The target is DNA-3-methyladenine glycosylase from Apocrita.

Target sequence: MKEGNNKSTQKLNLKSLLSPQKKITYKLIAESDVKKSKGIVDLKLIKADLQQLKDPPITPWERKICANRLPFSFYNVPCTILAKNILGKILVRKLDNGIILKGKIVETESYLGIADKASHTYQGKVTPRNIPMYMLPGTIYVYITYGMYHCFNISSQEKGSAVLIRSLEPLEGIAQMRENRNDKVHSKSPKKLLKELKIHDLCNGPSKMCISMQIEKKHSKYSMCDWNGLWIEDNVIQEEMKIVECPRIGIKSAGDEWAHKPLRYYVYGHKCVSKRDKIIEAALF

Starting minibinder: SLRPIPVDEDLIEVVEQIAADYGFNLRNIDTDVSAGKDEDGNTILVIVTEDGKSYRFLIIYEGDEDN

Modelled complex:
Amino acid sequence: MKEGNNKSTQKLNLKSLLSPQKKITYKLIAESDVKKSKGIVDLKLIKADLQQLKDPPITPWERKICANRLPFSFYNVPCTILAKNILGKILVRKLDNGIILKGKIVETESYLGIADKASHTYQGKVTPRNIPMYMLPGTIYVYITYGMYHCFNISSQEKGSAVLIRSLEPLEGIAQMRENRNDKVHSKSPKKLLKELKIHDLCNGPSKMCISMQIEKKHSKYSMCDWNGLWIEDNVIQEEMKIVECPRIGIKSAGDEWAHKPLRYYVYGHKCVSKRDKIIEAALF
Amino acid sequence: SLRPIPVDEDLIEVVEQIAADYGFNLRNIDTDVSAGKDEDGNTILVIVTEDGKSYRFLIIYEGDEDN
């Protein structure tokens, strides 16, 4: 095969690099049955598994850096409210070696749970992987799709609901974020990648921000309210923000009804947003 | 056997088109998507749906018909 791949630049969003006249197509070549042994999780086991993992701040330094963390009441609200209220807030990551990373949240999506065909919990589904969506509000849920595509979610008030954090404006620890992005591309990567990543490309997509902030699947079930590794603070700088409400990205397969609901929220005009909805922007402004 | 490759942005768009054509719900937690190269260097997408069916798709790049 001698395909010159479209250059997949630094983008992890769904925007295509395909030109209007150049297409990638497909052909079904095999179909088979594969046995899956995914069972229904025992409700008694689920109750035991609904306890958040604990690793609270202990040292004076840890308590000091967590002093401005938003409380449980911030997360114990309806999913769409949380998804909007969280815009402009500061996501703080403390790495195991003590390095602090910070980013302003500029793009979110709400996943409404049982009724939402795009949610992992559609129709009340409970699996070992989606348990964090059923835990107390403020629970971290990180999942991996497409092999390596990380998505960071925070549970909200309604059982089975969560807010996906899609994009950040990097504020602190930018050099470390660049290193984190290079580690995920290592093996064959030249060191030049570290110097070519623009600040606004570090966290402008769900997987990019997870890589930059070192947010991983193992962090699931910890609480934004008491874990010493990841939390949200108010932004001391109060900025006027115009919020765009538009369809979610990458959920066309959930069907037309849910694909068109305006459950994605982002800060208008912010260059760290992964994808603008220019049609809705034009209608609003 | 396939040599695993990442599902990049171009392949994600193809996956979404396949899901639209076949009625797959990619948001279902039991749906699995992967990609690989076969022995001839062809790009193969593998989609396993929640009902346990596995689908293999050959990816065709339009500019390569003469190669």
């Amino acid at each position: 095969m001698k395909e010159g791949n479209n250059k997949s630049t630094q983008k992890l969003n769904l925007k295509s690099l395909l030109s209007p006249q150049k297409k990638i197509t497909y052909k079904l070549i095999a179909e088979s049955d594969v046995k899956k042994s995914k069972g229904i999780v025992d409700l008694k086991l689920i109750k035991a598994d609904l306890q958040q993992l604990k690793d609270p701040p202990i040292t004076p330094w840890e308590r000091k850096i967590c002093a401005n963390r938003l409380p449980f009441s911030f997360y114990n609200v309806p999913c769409t409210i949380l998804a909007k209220n969280i815009l402009g807030k500061i996501l703080v990551r403390k790495l195991d070696n003590g390095i602090i990373l910070k980013g302003k949240i500029v793009e979110t999506e709400s996943y409404l749970g049982i009724a939402d065909k795009a949610s992992h919990t559609y129709q009340g589904k409970v699996t070992p992987r989606n348990i964090p969506m059923y835990m107390l509000p403020g629970t971290i849920y990180v999942y991996i799709t497409y092999g390596m595509y990380h998505c960071f979610n925070i549970s909200s008030q309604e059982k089975g609901s969560a807010v996906l954090i899609r994009s950040l404006e990097p504020l602190e620890g930018i050099a470390q974020m660049r290193e984190n992005r290079n580690d995920k591309v290592h093996s064959k990567s030249p060191k030049k990648l570290l110097k070519e990543l623009k600040i606004h490309d570090l966290c402008n997509g769900p997987s990019k921000m997870c890589i930059s902030m070192q947010i991983e699947k193992k962090h699931s079930k910890y609480s934004m309210c008491d874990w010493n590794g990841l939390w949200i603070e108010d932004n001391v700088i109060q900025e006027e923000m115009k919020i765009v409400e538009c369809p979610r990205i990458g959920i066309k397969s959930a069907g037309d009804e849910w694909a068109h609901k305006p459950l994605r929220y982002y800060v208008y005009g912010h260059k760290c947003v992964s994808k603008r909805d220019k049609i809705i922007e034009a209608a609003l402004f | 056997s396939l040599r695993p490759i990442p599902v990049d942005e171009d392949l994600i768009e193809v996956v979404e088109q396949i899901a639209a054509d076949y009625g797959f719900n990619l948001r279902n937690i039991d749906t699995d998507v992967s990609a690989g190269k076969d022995e001839d260097g062809n790009t193969i997408l593998v989609i396993v749906t929640e009902d346990g069916k596995s689908y293999r798709f050959l990816i065709i790049y339009e500019g390569d018909e003469d190669n």

All structures and binding changes here are computed predictions, not lab measurements.

## Design 1: R27D and D64E

The starting binder is the reference until a design outranks it. Its loop residue R27 lies against target Y111, A118 and I251, hydrogen bonding to Y143 and the A118 backbone. Binder D64 has no steady contact. Predicted binding goes down, and the model cannot place the variant reliably. Swapping a long cation for a short acid probably sacrifices the arginine's contacts.

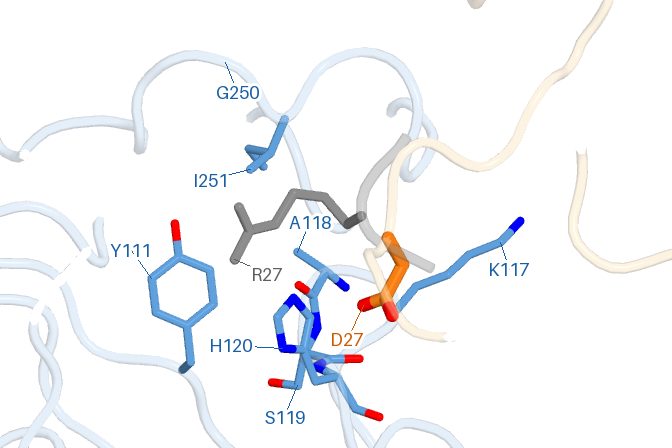
R27D overlaid on the reference pose near target Y111, A118 and I251, with the old side chain gray, the new one orange and target residues blue. Dashes in these pictures mark polar contacts in a single prediction; the text goes by what most predictions agree on, which may be fewer bonds.

## Design 2: K53E and Y61L

On the binder's third strand, K53 forms a salt bridge with target D33, and Y61 rests on target I24. According to the prediction, this pair holds the target less well. The pose is uncertain, but repulsion between acids or reduced packing could be responsible.

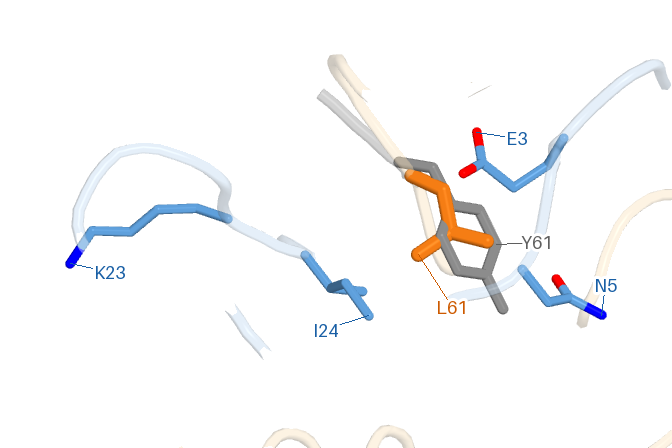
Y61L on the reference pose, beside target K23 and I24.

## Design 3: S54Y and R56V

In the same strand, S54 pairs backbones with target S32, while R56 pairs with and packs against target I29 and A30. Predicted affinity diminishes, with no dependable pose. Both replacements generally suit strands, so side-chain fit seems a likelier problem than backbone pairing.

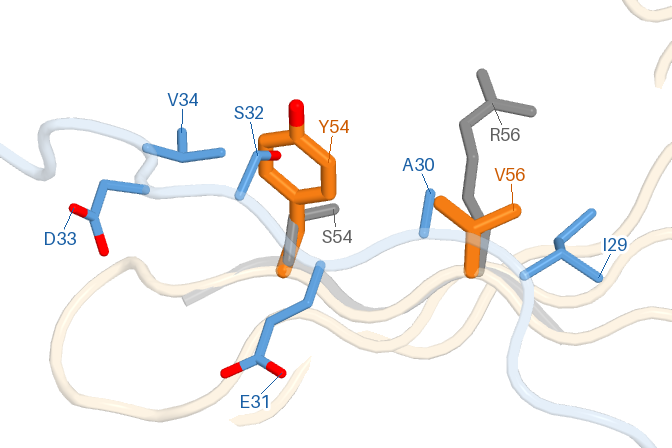
S54Y and R56V on the reference pose, along target I29 to V34.

## Design 4: N25G and D30E

Binder loop residue N25 hydrogen bonds to the target's K117 backbone. Binder D30 bonds through its backbone to target K36 and forms salt bridges with K38 and K125. Computationally, the variant binds less favorably than the reference. Its placement is unclear, though glycine may lose the hydrogen bond and loosen the loop.

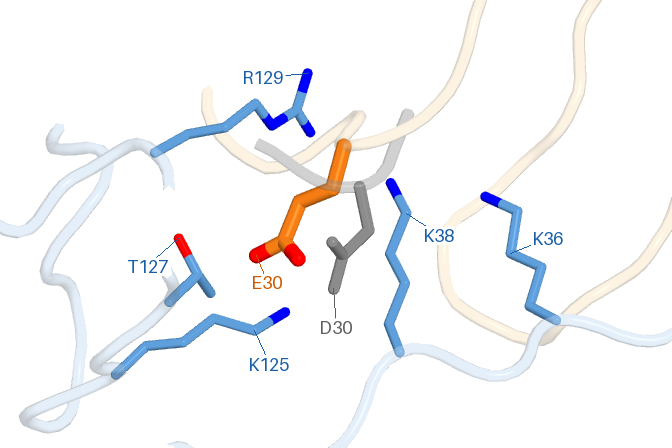
D30E on the reference pose, near target K36, K38 and K125.

## Design 5: L26K and L58V

Binder loop residue L26 touches target S253 and bonds to it through the backbone. Strand residue L58 pairs with target K27 and leans on target I29. This design likely ranks below the reference. Without a trustworthy pose, poorer nonpolar packing is only a guess.

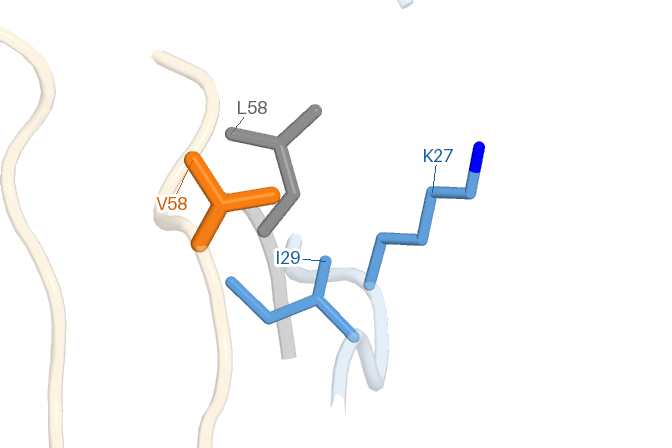
L58V beside target K27 and I29.

## Design 6: I29E and D30Y

The binder's own I29 nestles among target H120, K125, R129 and N130, next to binder D30 and its salt bridges. Judged against the reference, the mutations diminish predicted binding. No clear pose emerges, but moving the acid along the loop may spoil both packing and charge pairing.

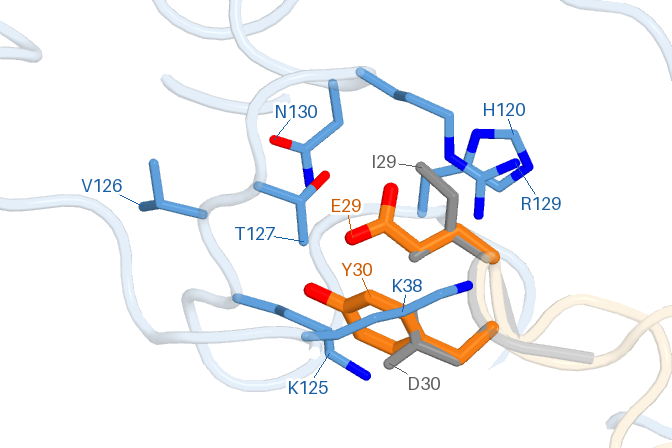
I29E and D30Y on the reference pose, near target K38, H120, K125 and R129.

## Design 7: D10E and R27D

D10, in the binder's helix, touches target I24, while R27 reaches target Y111, A118, Y143 and I251. Modelled binding drops, and the geometry is unresolved. Both designs containing R27D lose ground, which implicates it without isolating it.

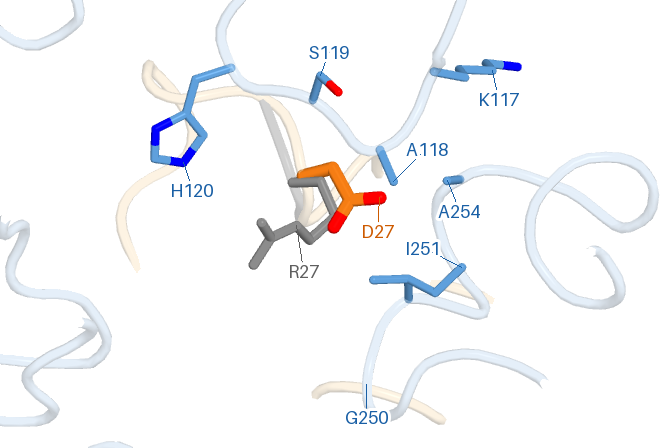
R27D on the reference pose, near target A118, G250 and I251.

## Design 8: E13V and N25V

Binder helix residue E13 has no consistent partner, whereas N25 bonds to the target's K117 backbone. The prediction has this binder holding the target less well. Its position is doubtful, but valine, like glycine, lacks asparagine's amide, which could explain both results at position 25.

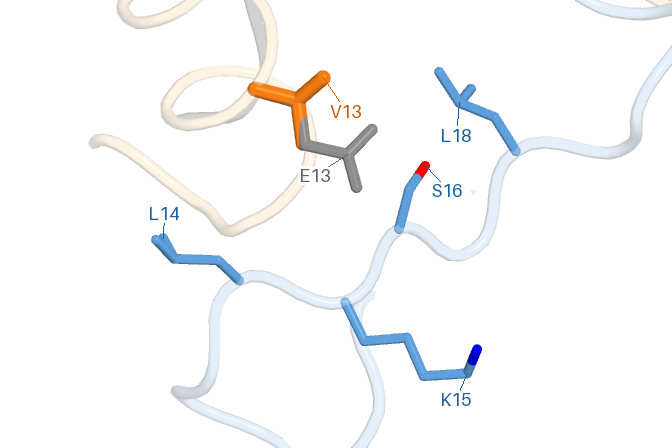
E13V on the reference pose, with target L14, K15, S16 and L18.

## Design 9: E16M and G41S

Binder helix residue E16 only grazes target G250, and G41, in the binder's second strand, makes no lasting contact. Expected affinity falls below the reference. There is no reliable pose, and these sparse contacts do not explain the loss.

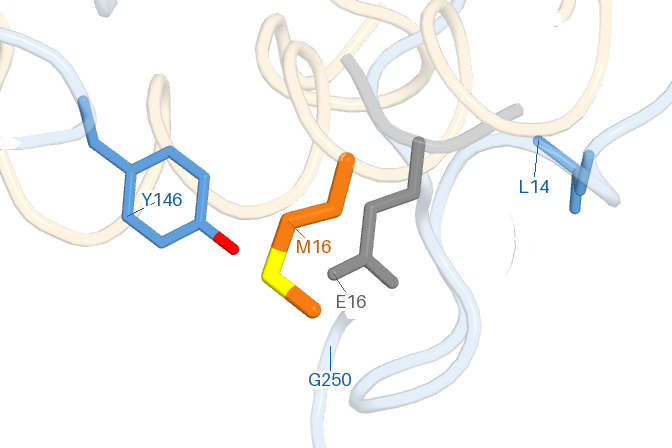
E16M near target L14, Y146 and G250.

## Design 10: F24N and E62Y

Both sit in binder loops: F24 brushes target S253, and E62 pairs backbones with target K23. Computed binding compares unfavorably with the reference. The arrangement is uncertain, but the phenylalanine may support the binder's fold, or the acid may suit this lysine-rich target segment.

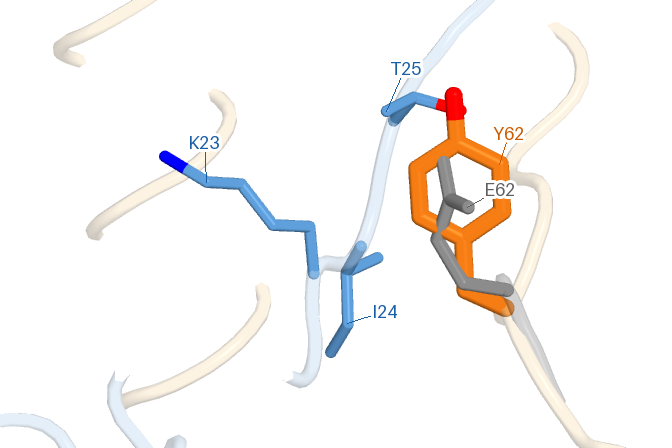
E62Y on the reference pose, beside target K23, I24 and T25.

## Design 11: L26P and Y55P

The binder's L26 backbone bonds to target S253, and its third-strand Y55 lies against target L28 and E31. This design likely ranks far below the reference and cannot be placed with confidence. Proline restricts the backbone and lacks an amide hydrogen, so it plausibly distorts the loop, the strand or both.

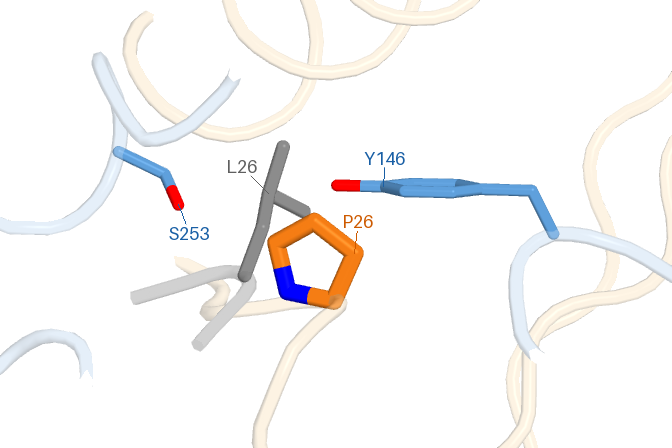
L26P near target Y146 and S253.

## Design 12: V15A and R56Q

Binder helix residue V15 scarcely reaches target Y146, and R56 pairs with target I29 and A30. Against the reference, the mutations greatly improve predicted binding, and both carry forward.

Binder A15 now packs against target Y146, while Q56 keeps the arginine's contacts. Binder E16 gains hydrogen bonds to the target's K252 and S253 backbones and the S253 side chain, although binder Y22 loses target L28. The smaller alanine may let the helix settle closer, but neither mutation is tested alone.

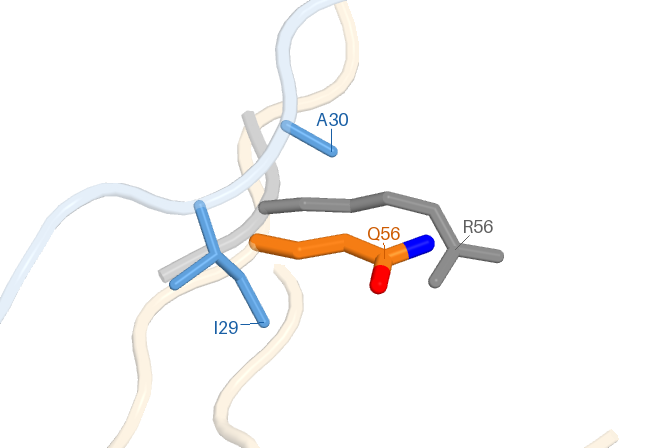
R56Q beside target I29 and A30.

## Design 13: E9D and I29Y

In the new reference, helix residue E9 hydrogen bonds to target Y149 and forms a salt bridge with R166. Binder I29 still contacts target H120, K125, R129 and N130. Predicted binding falls sharply.

Binder D9 keeps the hydrogen bond but loses the salt bridge, and Y29 touches only target T127 and R129. Binder V33 gains a backbone bond to target G147, while binder T49 loses its bond to target K36. Aspartate may be too short, and tyrosine too bulky.

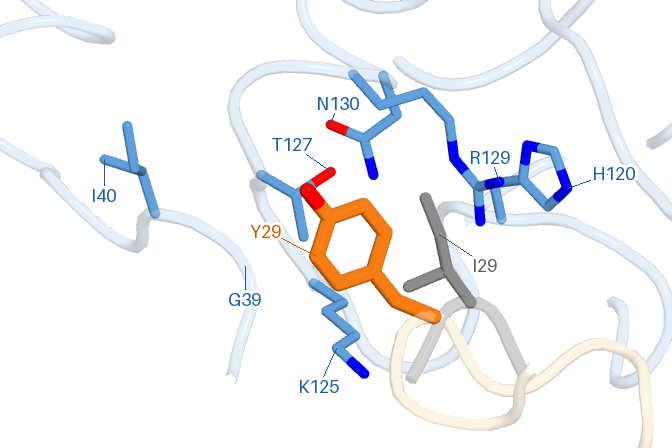
I29Y among target H120, K125, T127, R129 and N130.

## Design 14: V7I and I12A

Binder loop residue V7 and helix residue I12 both touch target Y146, with I12 also reaching target Y149. The model rates this variant worse at holding the target.

Both replacements still meet Y146, and new hydrogen bonds join the binder's I7 backbone to Y149 and binder E16 to Y146. However, A12 no longer packs against Y149, a loss that may outweigh those gains.

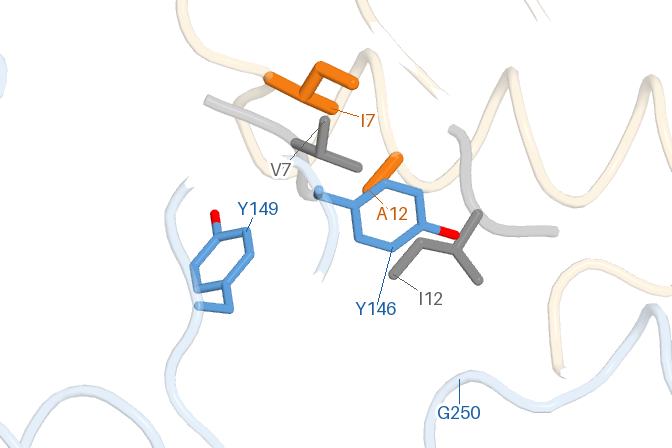
V7I and I12A near target Y146, Y149 and G250.

## Design 15: A19G and D32E

Binder helix residue A19 skims target S253, and first-strand D32 forms a salt bridge with target K36. Predicted affinity improves, making this the reference. G19 remains a marginal contact, and E32 has no steady partner. The contacts do not explain the gain, but that salt bridge appears dispensable.

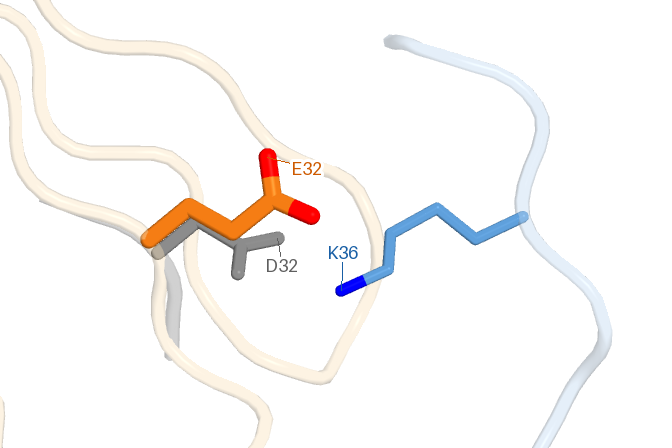
D32E near target K36.

## Design 16: E16Y and Y61I

Binder E16 now lies against target G250 and I251 and hydrogen bonds to K252 and S253. Binder Y61 rests on target I24. Computationally, this design binds far less favorably than the reference, with no settled pose. Tyrosine probably cannot reproduce glutamate's hydrogen bonds, though losing the ring at position 61, as in design 2, may contribute.

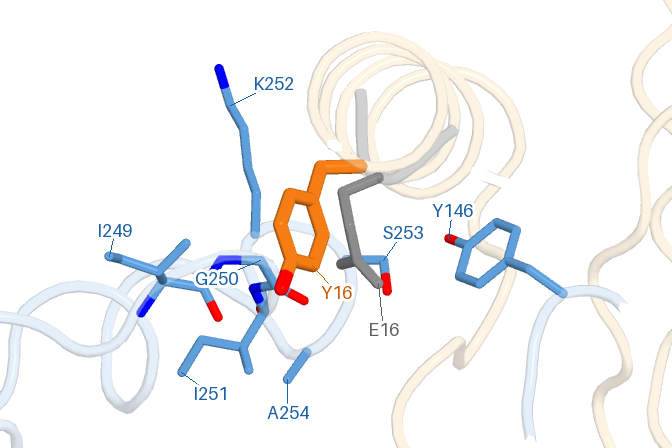
E16Y on the reference pose, near target Y146 and I249 to A254.

## Design 17: D30A and Q56R

Binder D30 has a backbone bond to target K36 and a salt bridge with K125. Binder Q56, here reverting to arginine, pairs with target I29 and A30. This design likely ranks above the reference, and both mutations are kept.

Binder A30 retains the backbone bond without the salt bridge, and R56 makes the same contacts as glutamine. Binder I29 trades target N130 for T127, and binder L45 gains target Y146. A small residue at position 30 may let the loop settle better, though arginine could also help. The reversion shows that Q56 is unnecessary in this background.

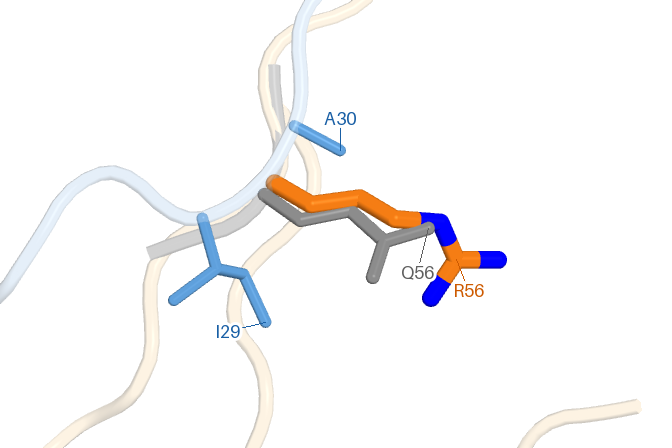
Q56R beside target I29 and A30.

## What the predictions favor

Design 17 is the best overall, with predicted binding far above the start and a confidently modelled interface. Its net mutations are V15A, A19G, D30A and D32E.

Final sequence: SLRPIPVDEDLIEVAEQIGADYGFNLRNIATEVSAGKDEDGNTILVIVTEDGKSYRFLIIYEGDEDN

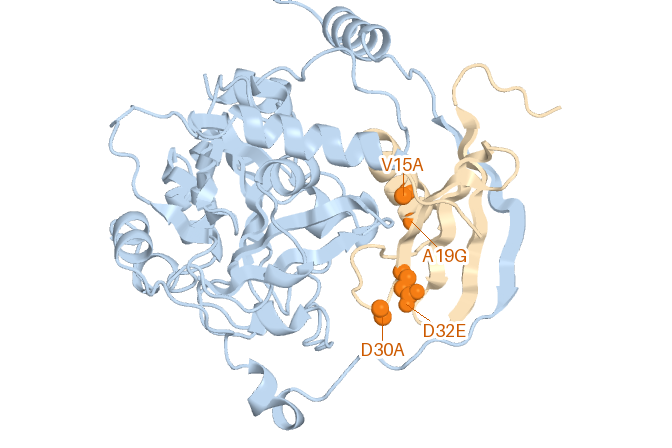
The final complex, with the target pale blue, the binder pale orange and side chains that differ from the start as orange spheres.

The predictions favor an unbroken binder strand, roughly G52 to E62, paired along target K23 to V34. It carries aromatics at 55, 57 and 61, leucine at 58, and lysine at 53 facing target D33. Position 56 accommodates arginine or glutamine.

Around target Y146, they favor nonpolar binder residues: V7, I12, V33, L45 and a small A15. Glutamate suits binder positions 9 and 16, reaching target R166 and the K252 to S253 segment respectively. The binder loop does best with an amide at 25, leucine at 26, arginine at 27, isoleucine at 29 and alanine at 30.

The predictions disfavor proline in the contact loop or strand, charge reversal at binder 27 or 53, tyrosine at 16 or 29, and shorter side chains at 9 or 12. Salt bridges from binder 30 and 32 appear expendable. Because every design changes two residues together, each single-position preference remains an inference.